# A nanobody against an archaeal NusB/RsmB/TIM44 domain-containing protein

## The starting interface

The starting design is a 118-residue nanobody that sits against a largely helical surface of its target, an archaeal NusB/RsmB/TIM44 domain-containing protein.

Target sequence: MNDEDLVRILTNAGLAQFGDSLLNFAYSIALTETTGRPRGTKVQDKILADAAARAGLRKRLPRRVGRGDVANSLEALLGHVWLQKMITLEEIVSCLRLESPDHSKNFSILAEVALSKLRKQS

Starting nanobody: QVQLQESGGGLVQAGGSLRLSCAASGTISSFDFLGWYRQAPGKERELVAGIVTSTIIVYADSVKSRFTISRDNAKNTVYLQMNSLKPEDTAVYYCAAKRFTVTGEDYWGQGTQVTVSS

Structure prediction before any mutation:
Amino acid sequence: MNDEDLVRILTNAGLAQFGDSLLNFAYSIALTETTGRPRGTKVQDKILADAAARAGLRKRLPRRVGRGDVANSLEALLGHVWLQKMITLEEIVSCLRLESPDHSKNFSILAEVALSKLRKQS
Amino acid sequence: QVQLQESGGGLVQAGGSLRLSCAASGTISSFDFLGWYRQAPGKERELVAGIVTSTIIVYADSVKSRFTISRDNAKNTVYLQMNSLKPEDTAVYYCAAKRFTVTGEDYWGQGTQVTVSS
Repeated sequence: MNDEDLVRILTNAGLAQFGDSLLNFAYSIALTETTGRPRGTKVQDKILADAAARAGLRKRLPRRVGRGDVANSLEALLGHVWLQKMITLEEIVSCLRLESPDHSKNFSILAEVALSKLRKQS
Repeated sequence: QVQLQESGGGLVQAGGSLRLSCAASGTISSFDFLGWYRQAPGKERELVAGIVTSTIIVYADSVKSRFTISRDNAKNTVYLQMNSLKPEDTAVYYCAAKRFTVTGEDYWGQGTQVTVSS
């Protein structure tokens, strides 16, 4: 995977929309399992943007992007990797349950796992 | 069944160092996560350092550059080198090993006390 291909993934709106649904579902599973009660929720852009930045995705994006674009890059990354069968839902949920008070840390770990899987494809 | 046993905790002066060891009763290379958590009195357990999918190393922001996680697969042992210790590092430190499966397999040690005096 070269840098140009990665940027195309990170800026793909369709992948971000799909990844948004995927991550909200996985996060809801993680919360349900952690609390023992059914929970449905959405991941806030602030959490995803911070996680994306910690994983180095912000540096790959155009300079004048907003927080929503940074959050979308993580969603697009996970959407792509999942659609390519490189990661399972169970792996995503397991990363989100690594029990950090800072939820953006768990998402940053997930982003690094996804990037690692892309590198192994080359 | 995998059993984890921590060692190397104790009392140390601020600025000092400790090395924690976590001995596993089985093969550690099969785990998707190997790591250290800590819990201070009155606080929630937090992730300190981890090795994810064999290659990705993560640290809590508060310990980054001061702590180093490592492993020795031949000895089935995970280590935490803790340098430049501060009183706020005082906690019980737990070793954890996890498999990312449908049922989830989480294994925890009993914990080892680390106390950093000023």

Residues are numbered sequentially along each chain, not by an antibody scheme. All structures and outcomes here are computed predictions of the interface, not measurements.

The binder's CDR2 loop lies along target Lys105, Ile109, Glu112 and Val113, while CDR3 reaches target Glu90, Glu91, Ser94 and Leu98. Binder Phe33 and Tyr37 also meet that leucine, and framework Asp61 forms salt bridges with target Arg54 and Lys105. Each step mutates the template, meaning the best design so far, and is judged against it.

## CDR2 and the tip of CDR3

Problem 1. Binder Ile56, in CDR2, packs against target Glu112 and Val113. Can the I56K variant out-bind the template in the prediction?

Solution. No, it falls far short, and no reliable pose emerges. Lysine could in principle pair with the glutamate, but a long, charged chain probably covers the valine poorly.

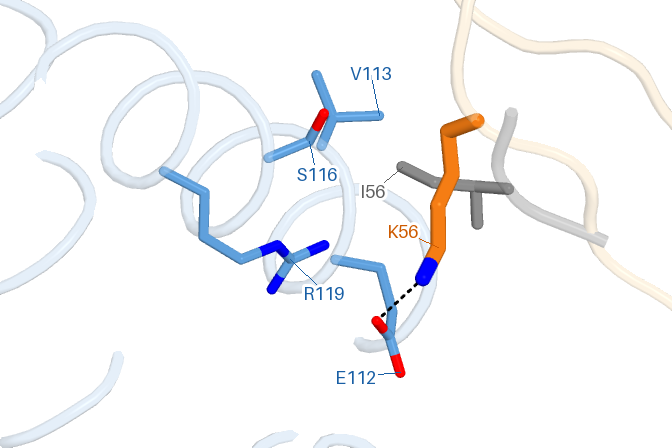
I56K near target Glu112, Val113, Ser116 and Arg119, with the old side chain gray, the new one orange and target residues blue. Only one of the repeated predictions is pictured each time, with dashes for its possible hydrogen bonds; some don't hold up in repeat predictions, and the text doesn't count them.

Problem 2. Binder Val102, in CDR3, rests on target Glu90. Is it true that V102F would leave predicted binding unaffected?

Solution. No, predicted binding rises sharply, and this variant becomes the template. Phe102 touches target Leu89 and Val93 as well as Glu90, so the ring probably covers nonpolar surface beyond valine's reach. The gain comes despite binder Asp61 losing its salt bridge to target Lys105.

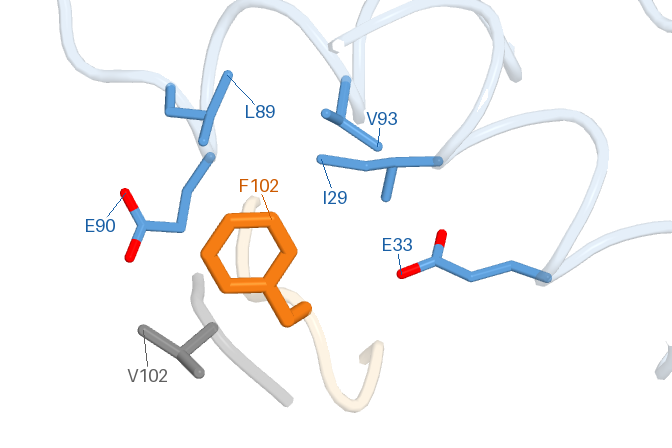
V102F beside target Leu89, Glu90 and Val93.

Problem 3. Binder Ile56 now contacts target Glu112, Val113 and Ser116. Is the modelled interaction likely to be reinforced by I56F?

Solution. No, it is likely to be badly undermined, and the binder's placement becomes uncertain. A ring may be too bulky against this helix.

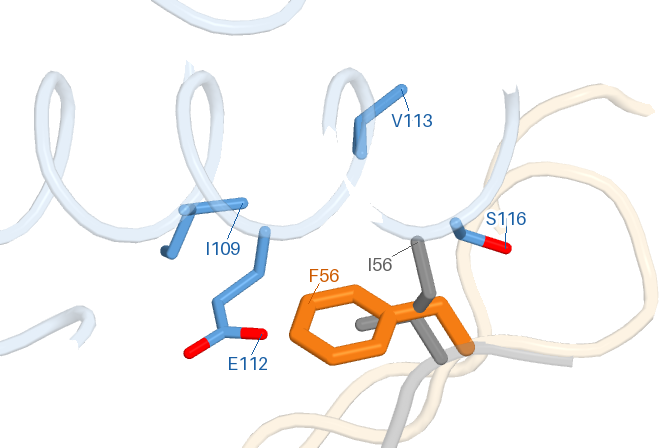
I56F with target Ile109, Glu112, Val113 and Ser116.

Problem 4. Binder Phe102 lies on target Leu89, Glu90 and Val93. Does F102A weaken or strengthen the predicted association?

Solution. It weakens it greatly, leaving no dependable pose. A methyl group presumably cannot span the patch that the ring covers.

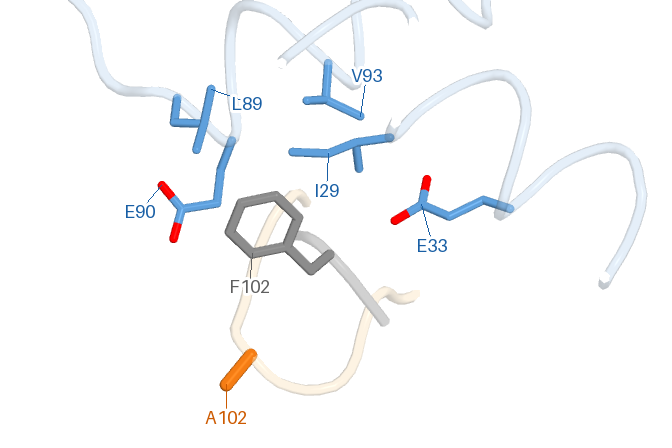
F102A laid onto the template's pose, near target Leu89, Glu90 and Val93.

Problem 5. Binder Val52, in CDR2, sits against target Ile109. Can the V52W variant be expected to out-bind the template?

Solution. No, it falls well short and cannot be placed with confidence. Tryptophan probably overfills the space.

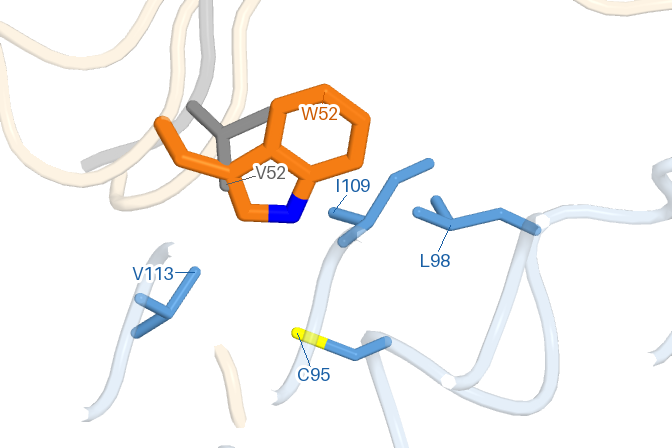
V52W among target Cys95, Leu98, Ile109 and Val113.

Problem 6. Binder Tyr59, in CDR2, hydrogen-bonds through its backbone to target Lys105. Is it true that Y59R would leave predicted binding unaffected?

Solution. No, predicted binding drops steeply, with no trustworthy pose. A backbone contact does not explain this, though the tyrosine may support the binder's own structure.

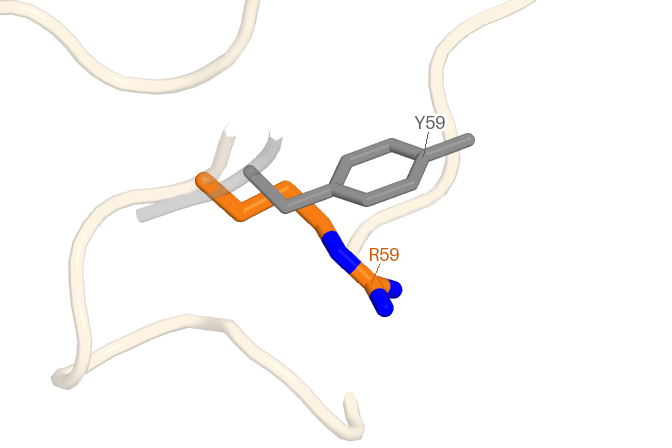
Y59R, with no target residue close enough to be drawn.

Problem 7. Is the modelled interaction likely to be reinforced by Y59W, at the same binder tyrosine whose backbone meets target Lys105?

Solution. No, it is likely undermined. The backbone hydrogen bond survives, so the contacts leave the loss unexplained. Keeping an aromatic ring may be why it costs less than arginine.

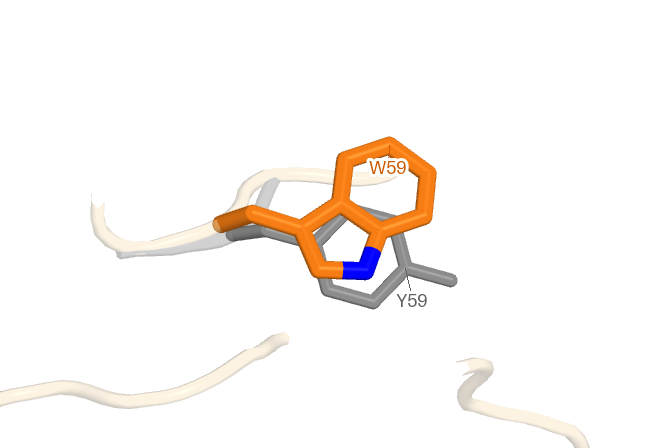
Y59W, with no target residue within drawing range.

## Around target Leu98 and the flanking helices

Problem 8. Binder Phe33, in CDR1, packs against target Leu98, while Thr101, in CDR3, grazes target Glu90, Ser94 and Arg97. Does F33Y+T101D weaken or strengthen the predicted association?

Solution. It weakens it severely, and the pose is unresolved. A hydroxyl near the leucine or a negative charge near Glu90 could be responsible, but the pair cannot separate them.

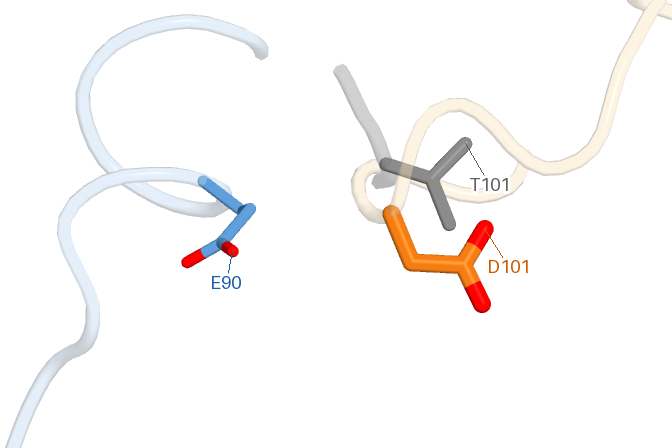
T101D laid onto the template's pose, near target Glu90.

Problem 9. Binder Phe100, in CDR3, lies against target Glu91, Ser94 and Cys95. Can the F100Y variant out-bind the template in the model?

Solution. No, it falls far short, without a convincing pose. The added hydroxyl may lack room or a hydrogen-bonding partner.

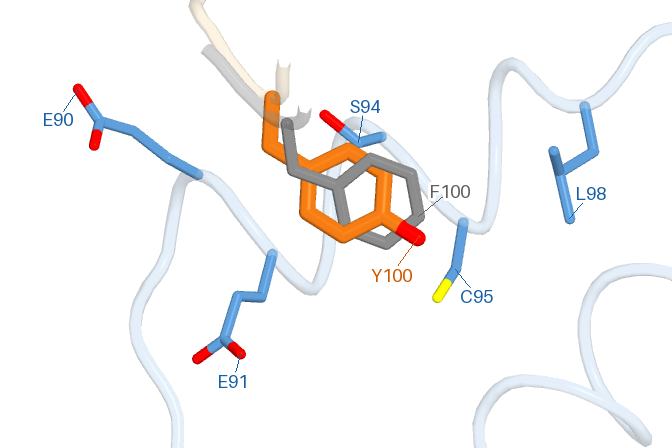
F100Y beside target Glu91, Ser94, Cys95 and Leu98.

Problem 10. Is it true that F33W, replacing the binder ring that covers target Leu98, would leave predicted binding unaffected?

Solution. No, predicted binding drops heavily, and no clear placement remains. The larger indole probably crowds the site.

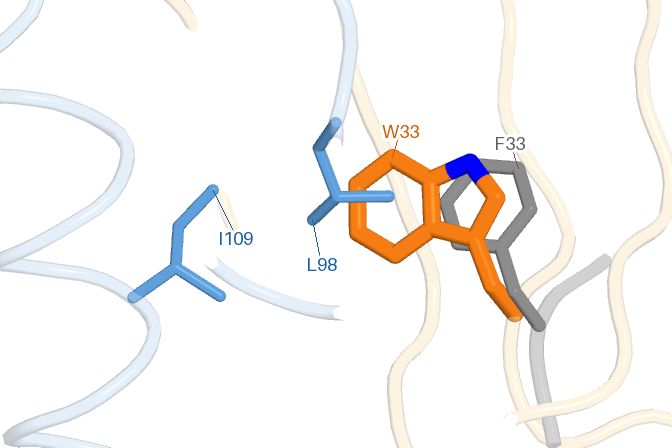
F33W near target Leu98 and Ile109.

Problem 11. In CDR2, binder Thr55 just brushes target Ser116, and Ile56 contacts target Glu112, Val113 and Ser116. Is the modelled interaction likely to be reinforced by T55V+I56L?

Solution. No, it is likely to be strongly undermined, and the pose becomes unreliable. Both mutations preserve size, so the lost hydroxyl, the shifted branch point or both may matter.

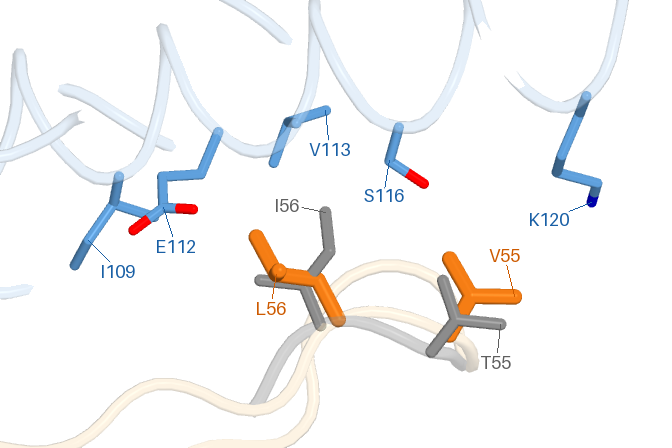
T55V+I56L facing target Glu112, Val113 and Ser116.

Problem 12. Binder Ile56 still rests on target Glu112, Val113 and Ser116. Does I56V weaken or strengthen the predicted association?

Solution. It strengthens it greatly, and this variant becomes the template. Val56 keeps target Glu112 and Val113, while binder Val52 gains contact with Val113 and binder Thr55 hydrogen-bonds to target Ser116. Removing one carbon probably lets CDR2 settle closer, consistent with the losses in every variant carrying a larger replacement here.

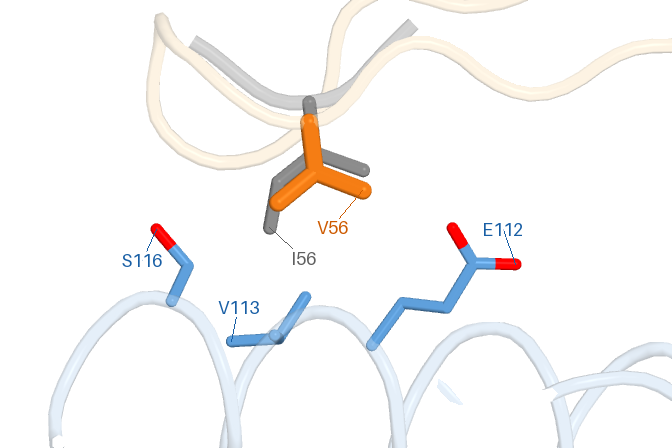
I56V against target Glu112, Val113 and Ser116.

Problem 13. Binder Lys98, in CDR3, packs against the target's Leu98. Can the K98L variant be expected to out-bind the template?

Solution. No, it falls far short. The new leucine hardly reaches target Leu98, and binder Tyr37 shifts its hydrogen bond from that residue's backbone to Glu99's. Binder Leu47 loses its packing on target Glu99, although Tyr37 gains some and binder Arg45 forms a salt bridge there. Lysine's longer chain may help keep the interface in register.

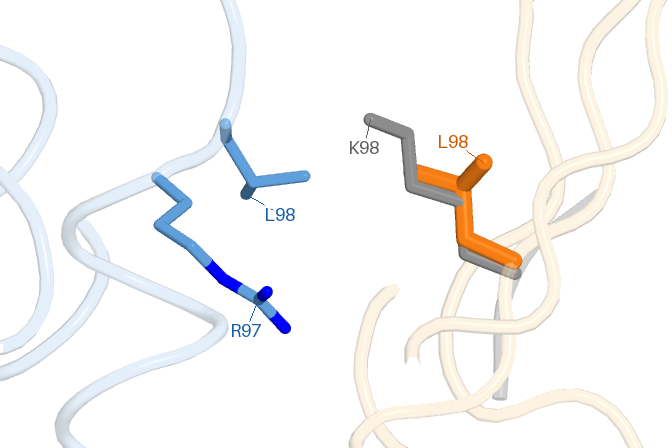
K98L near target Arg97 and Leu98.

## Across the CDR loops

Problem 14. Binder Val56 contacts target Glu112 and Val113, and Phe100 contacts target Glu91, Ser94 and Cys95. Is it true that V56Q+F100K would leave predicted binding unaffected?

Solution. No, predicted binding plunges, with no credible pose. Two nonpolar packing residues become flexible and polar, and either change could be the cause.

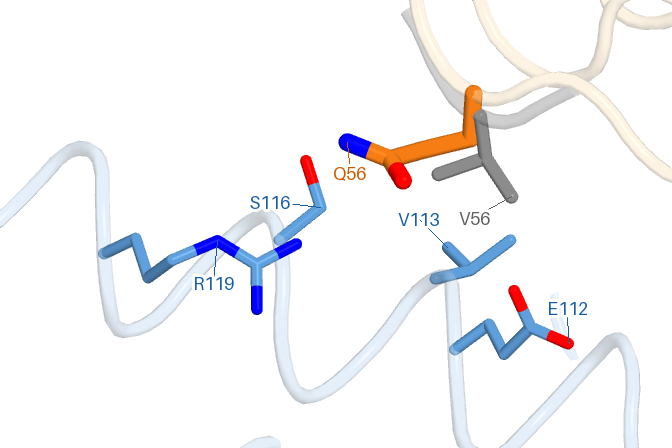
V56Q laid onto the template's pose, near target Glu112, Val113 and Ser116.

Problem 15. Binder Thr53, in CDR2, touches target Val113, while binder Glu105, in CDR3, has no stable target contact. Is the modelled interaction likely to be reinforced by T53M+E105K?

Solution. Yes, it is likely reinforced, and both mutations enter the template. Met53 packs against target Glu91, while the binder's new Lys105 still makes no lasting contact. Binder Val52 and Phe100 gain packing on target Leu98, and the Phe102 backbone hydrogen-bonds to target Glu90. Methionine's reach may help, as may a charge reversal facing an acidic surface, but neither is tested alone.

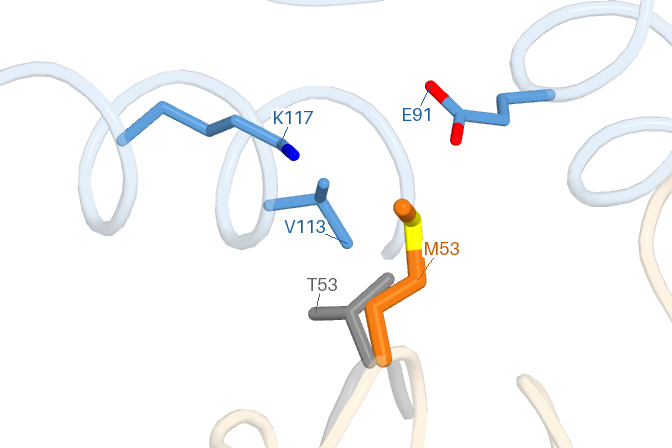
T53M with target Glu91, Val113 and Lys117.

Problem 16. Binder Tyr59 bonds through its backbone to target Lys105, and Phe100 covers target Glu91, Ser94, Cys95 and Leu98. Does Y59N+F100Q weaken or strengthen the predicted association?

Solution. It weakens it greatly. Asn59 keeps the backbone bond, but Gln100 has no steady contact. Binder Leu47 and Thr55 lose hydrogen bonds, and Val52 leaves target Leu98. New contacts, including a salt bridge from binder Asp106 to target Arg97, do not compensate. Losing the Phe100 ring is a plausible cause, though Y59N may contribute.

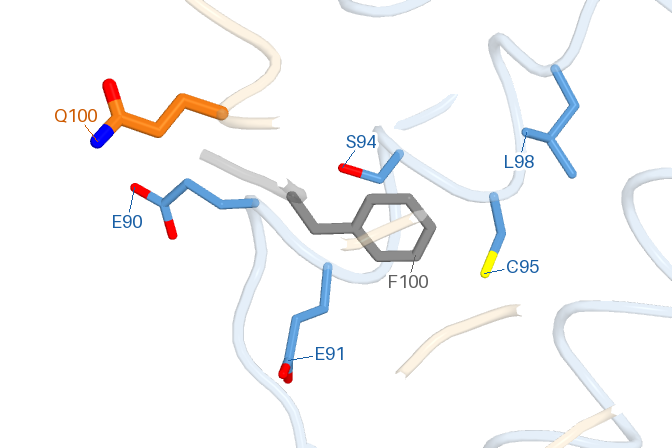
F100Q near target Glu91, Ser94, Cys95 and Leu98.

Problem 17. Binder Thr101 only skims target Glu90 and Ser94. Can the T101K variant out-bind the template in the prediction?

Solution. No, it roughly ties, so the template stays. Lys101 forms a salt bridge with target Glu90, but an exposed ion pair may barely repay the cost of shedding water.

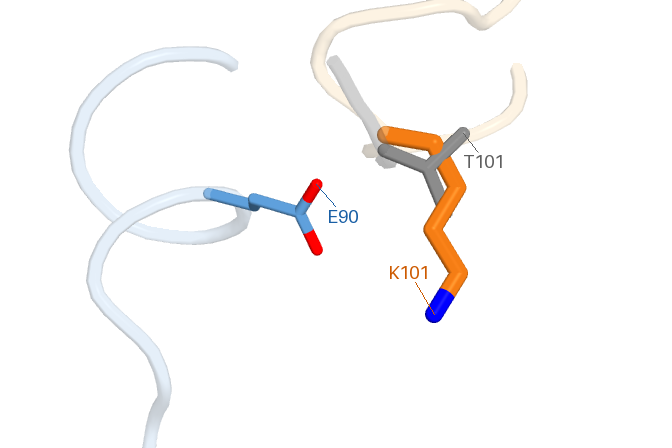
T101K beside target Glu90.

Problem 18. Binder Phe33 still lies on target Leu98. Is it true that F33V would leave predicted binding unaffected?

Solution. No, predicted binding drops sharply, and the placement is doubtful. Valine probably leaves a gap, and since tryptophan also fares poorly, the site seems to suit phenylalanine's size.

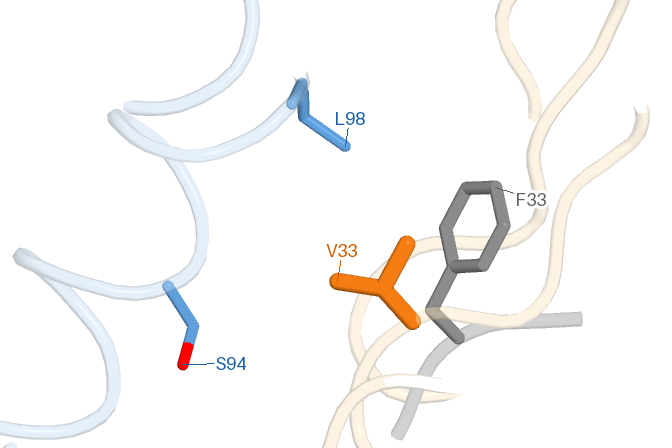
F33V near target Ser94 and Leu98.

Problem 19. Binder Met53 touches target Glu91, and Phe100 spans target Glu91, Ser94, Cys95 and Leu98. Is the modelled interaction likely to be reinforced by M53N+F100Q?

Solution. No, it is likely to be deeply undermined, with no secure pose. Polar amides probably replace this nonpolar packing poorly, though their separate effects are unknown.

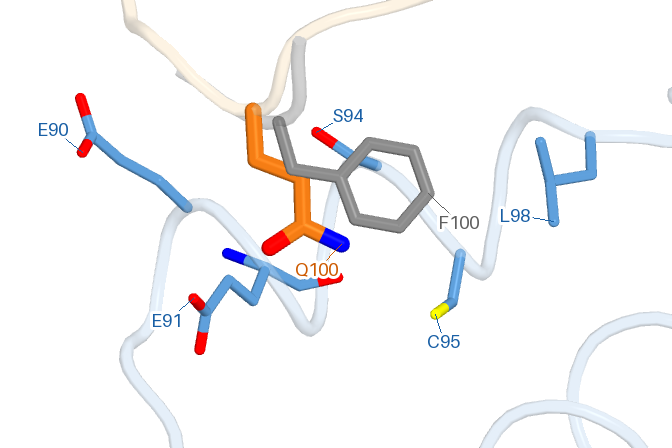
F100Q laid onto the template's pose, near target Glu91, Ser94, Cys95 and Leu98.

## What the target asks of a binder

The best design carries T53M+I56V+V102F+E105K. It has a confidently modelled interface and is predicted to bind far better than the starting design.

Final nanobody: QVQLQESGGGLVQAGGSLRLSCAASGTISSFDFLGWYRQAPGKERELVAGIVMSTVIVYADSVKSRFTISRDNAKNTVYLQMNSLKPEDTAVYYCAAKRFTFTGKDYWGQGTQVTVSS

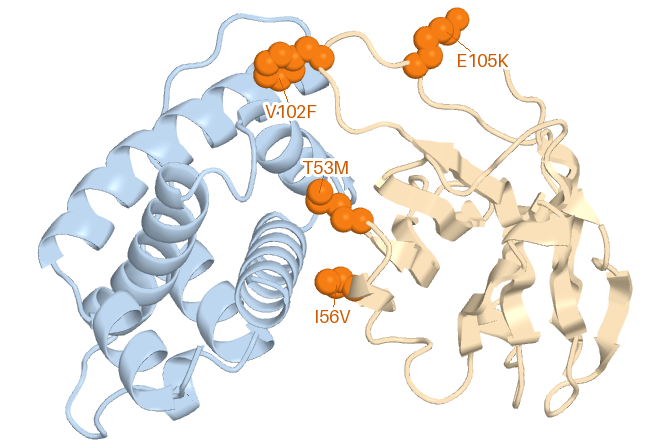
The final complex, with the target pale blue, the binder pale orange and side chains that differ from the start as orange spheres.

The predictions favor closely fitted nonpolar side chains. Binder positions 33, 100 and 102 suit phenylalanine, the first two meeting target Leu98 and the last covering target Leu89, Glu90 and Val93. In CDR2, compact valines at 52 and 56 fit against target Ile109 and Val113, respectively, while Thr55 offers a hydroxyl to target Ser116. The models also favor keeping binder Tyr59 and Lys98, and support Met53 and Lys105 as a pair.

They argue against extra bulk at binder positions 33, 52 and 56, small side chains at 33 and 102, and polar replacements at 56 and 100. A new salt bridge is not enough in itself: the large predicted gains come from extending packing where there appears to be room and trimming a side chain where there appears to be little.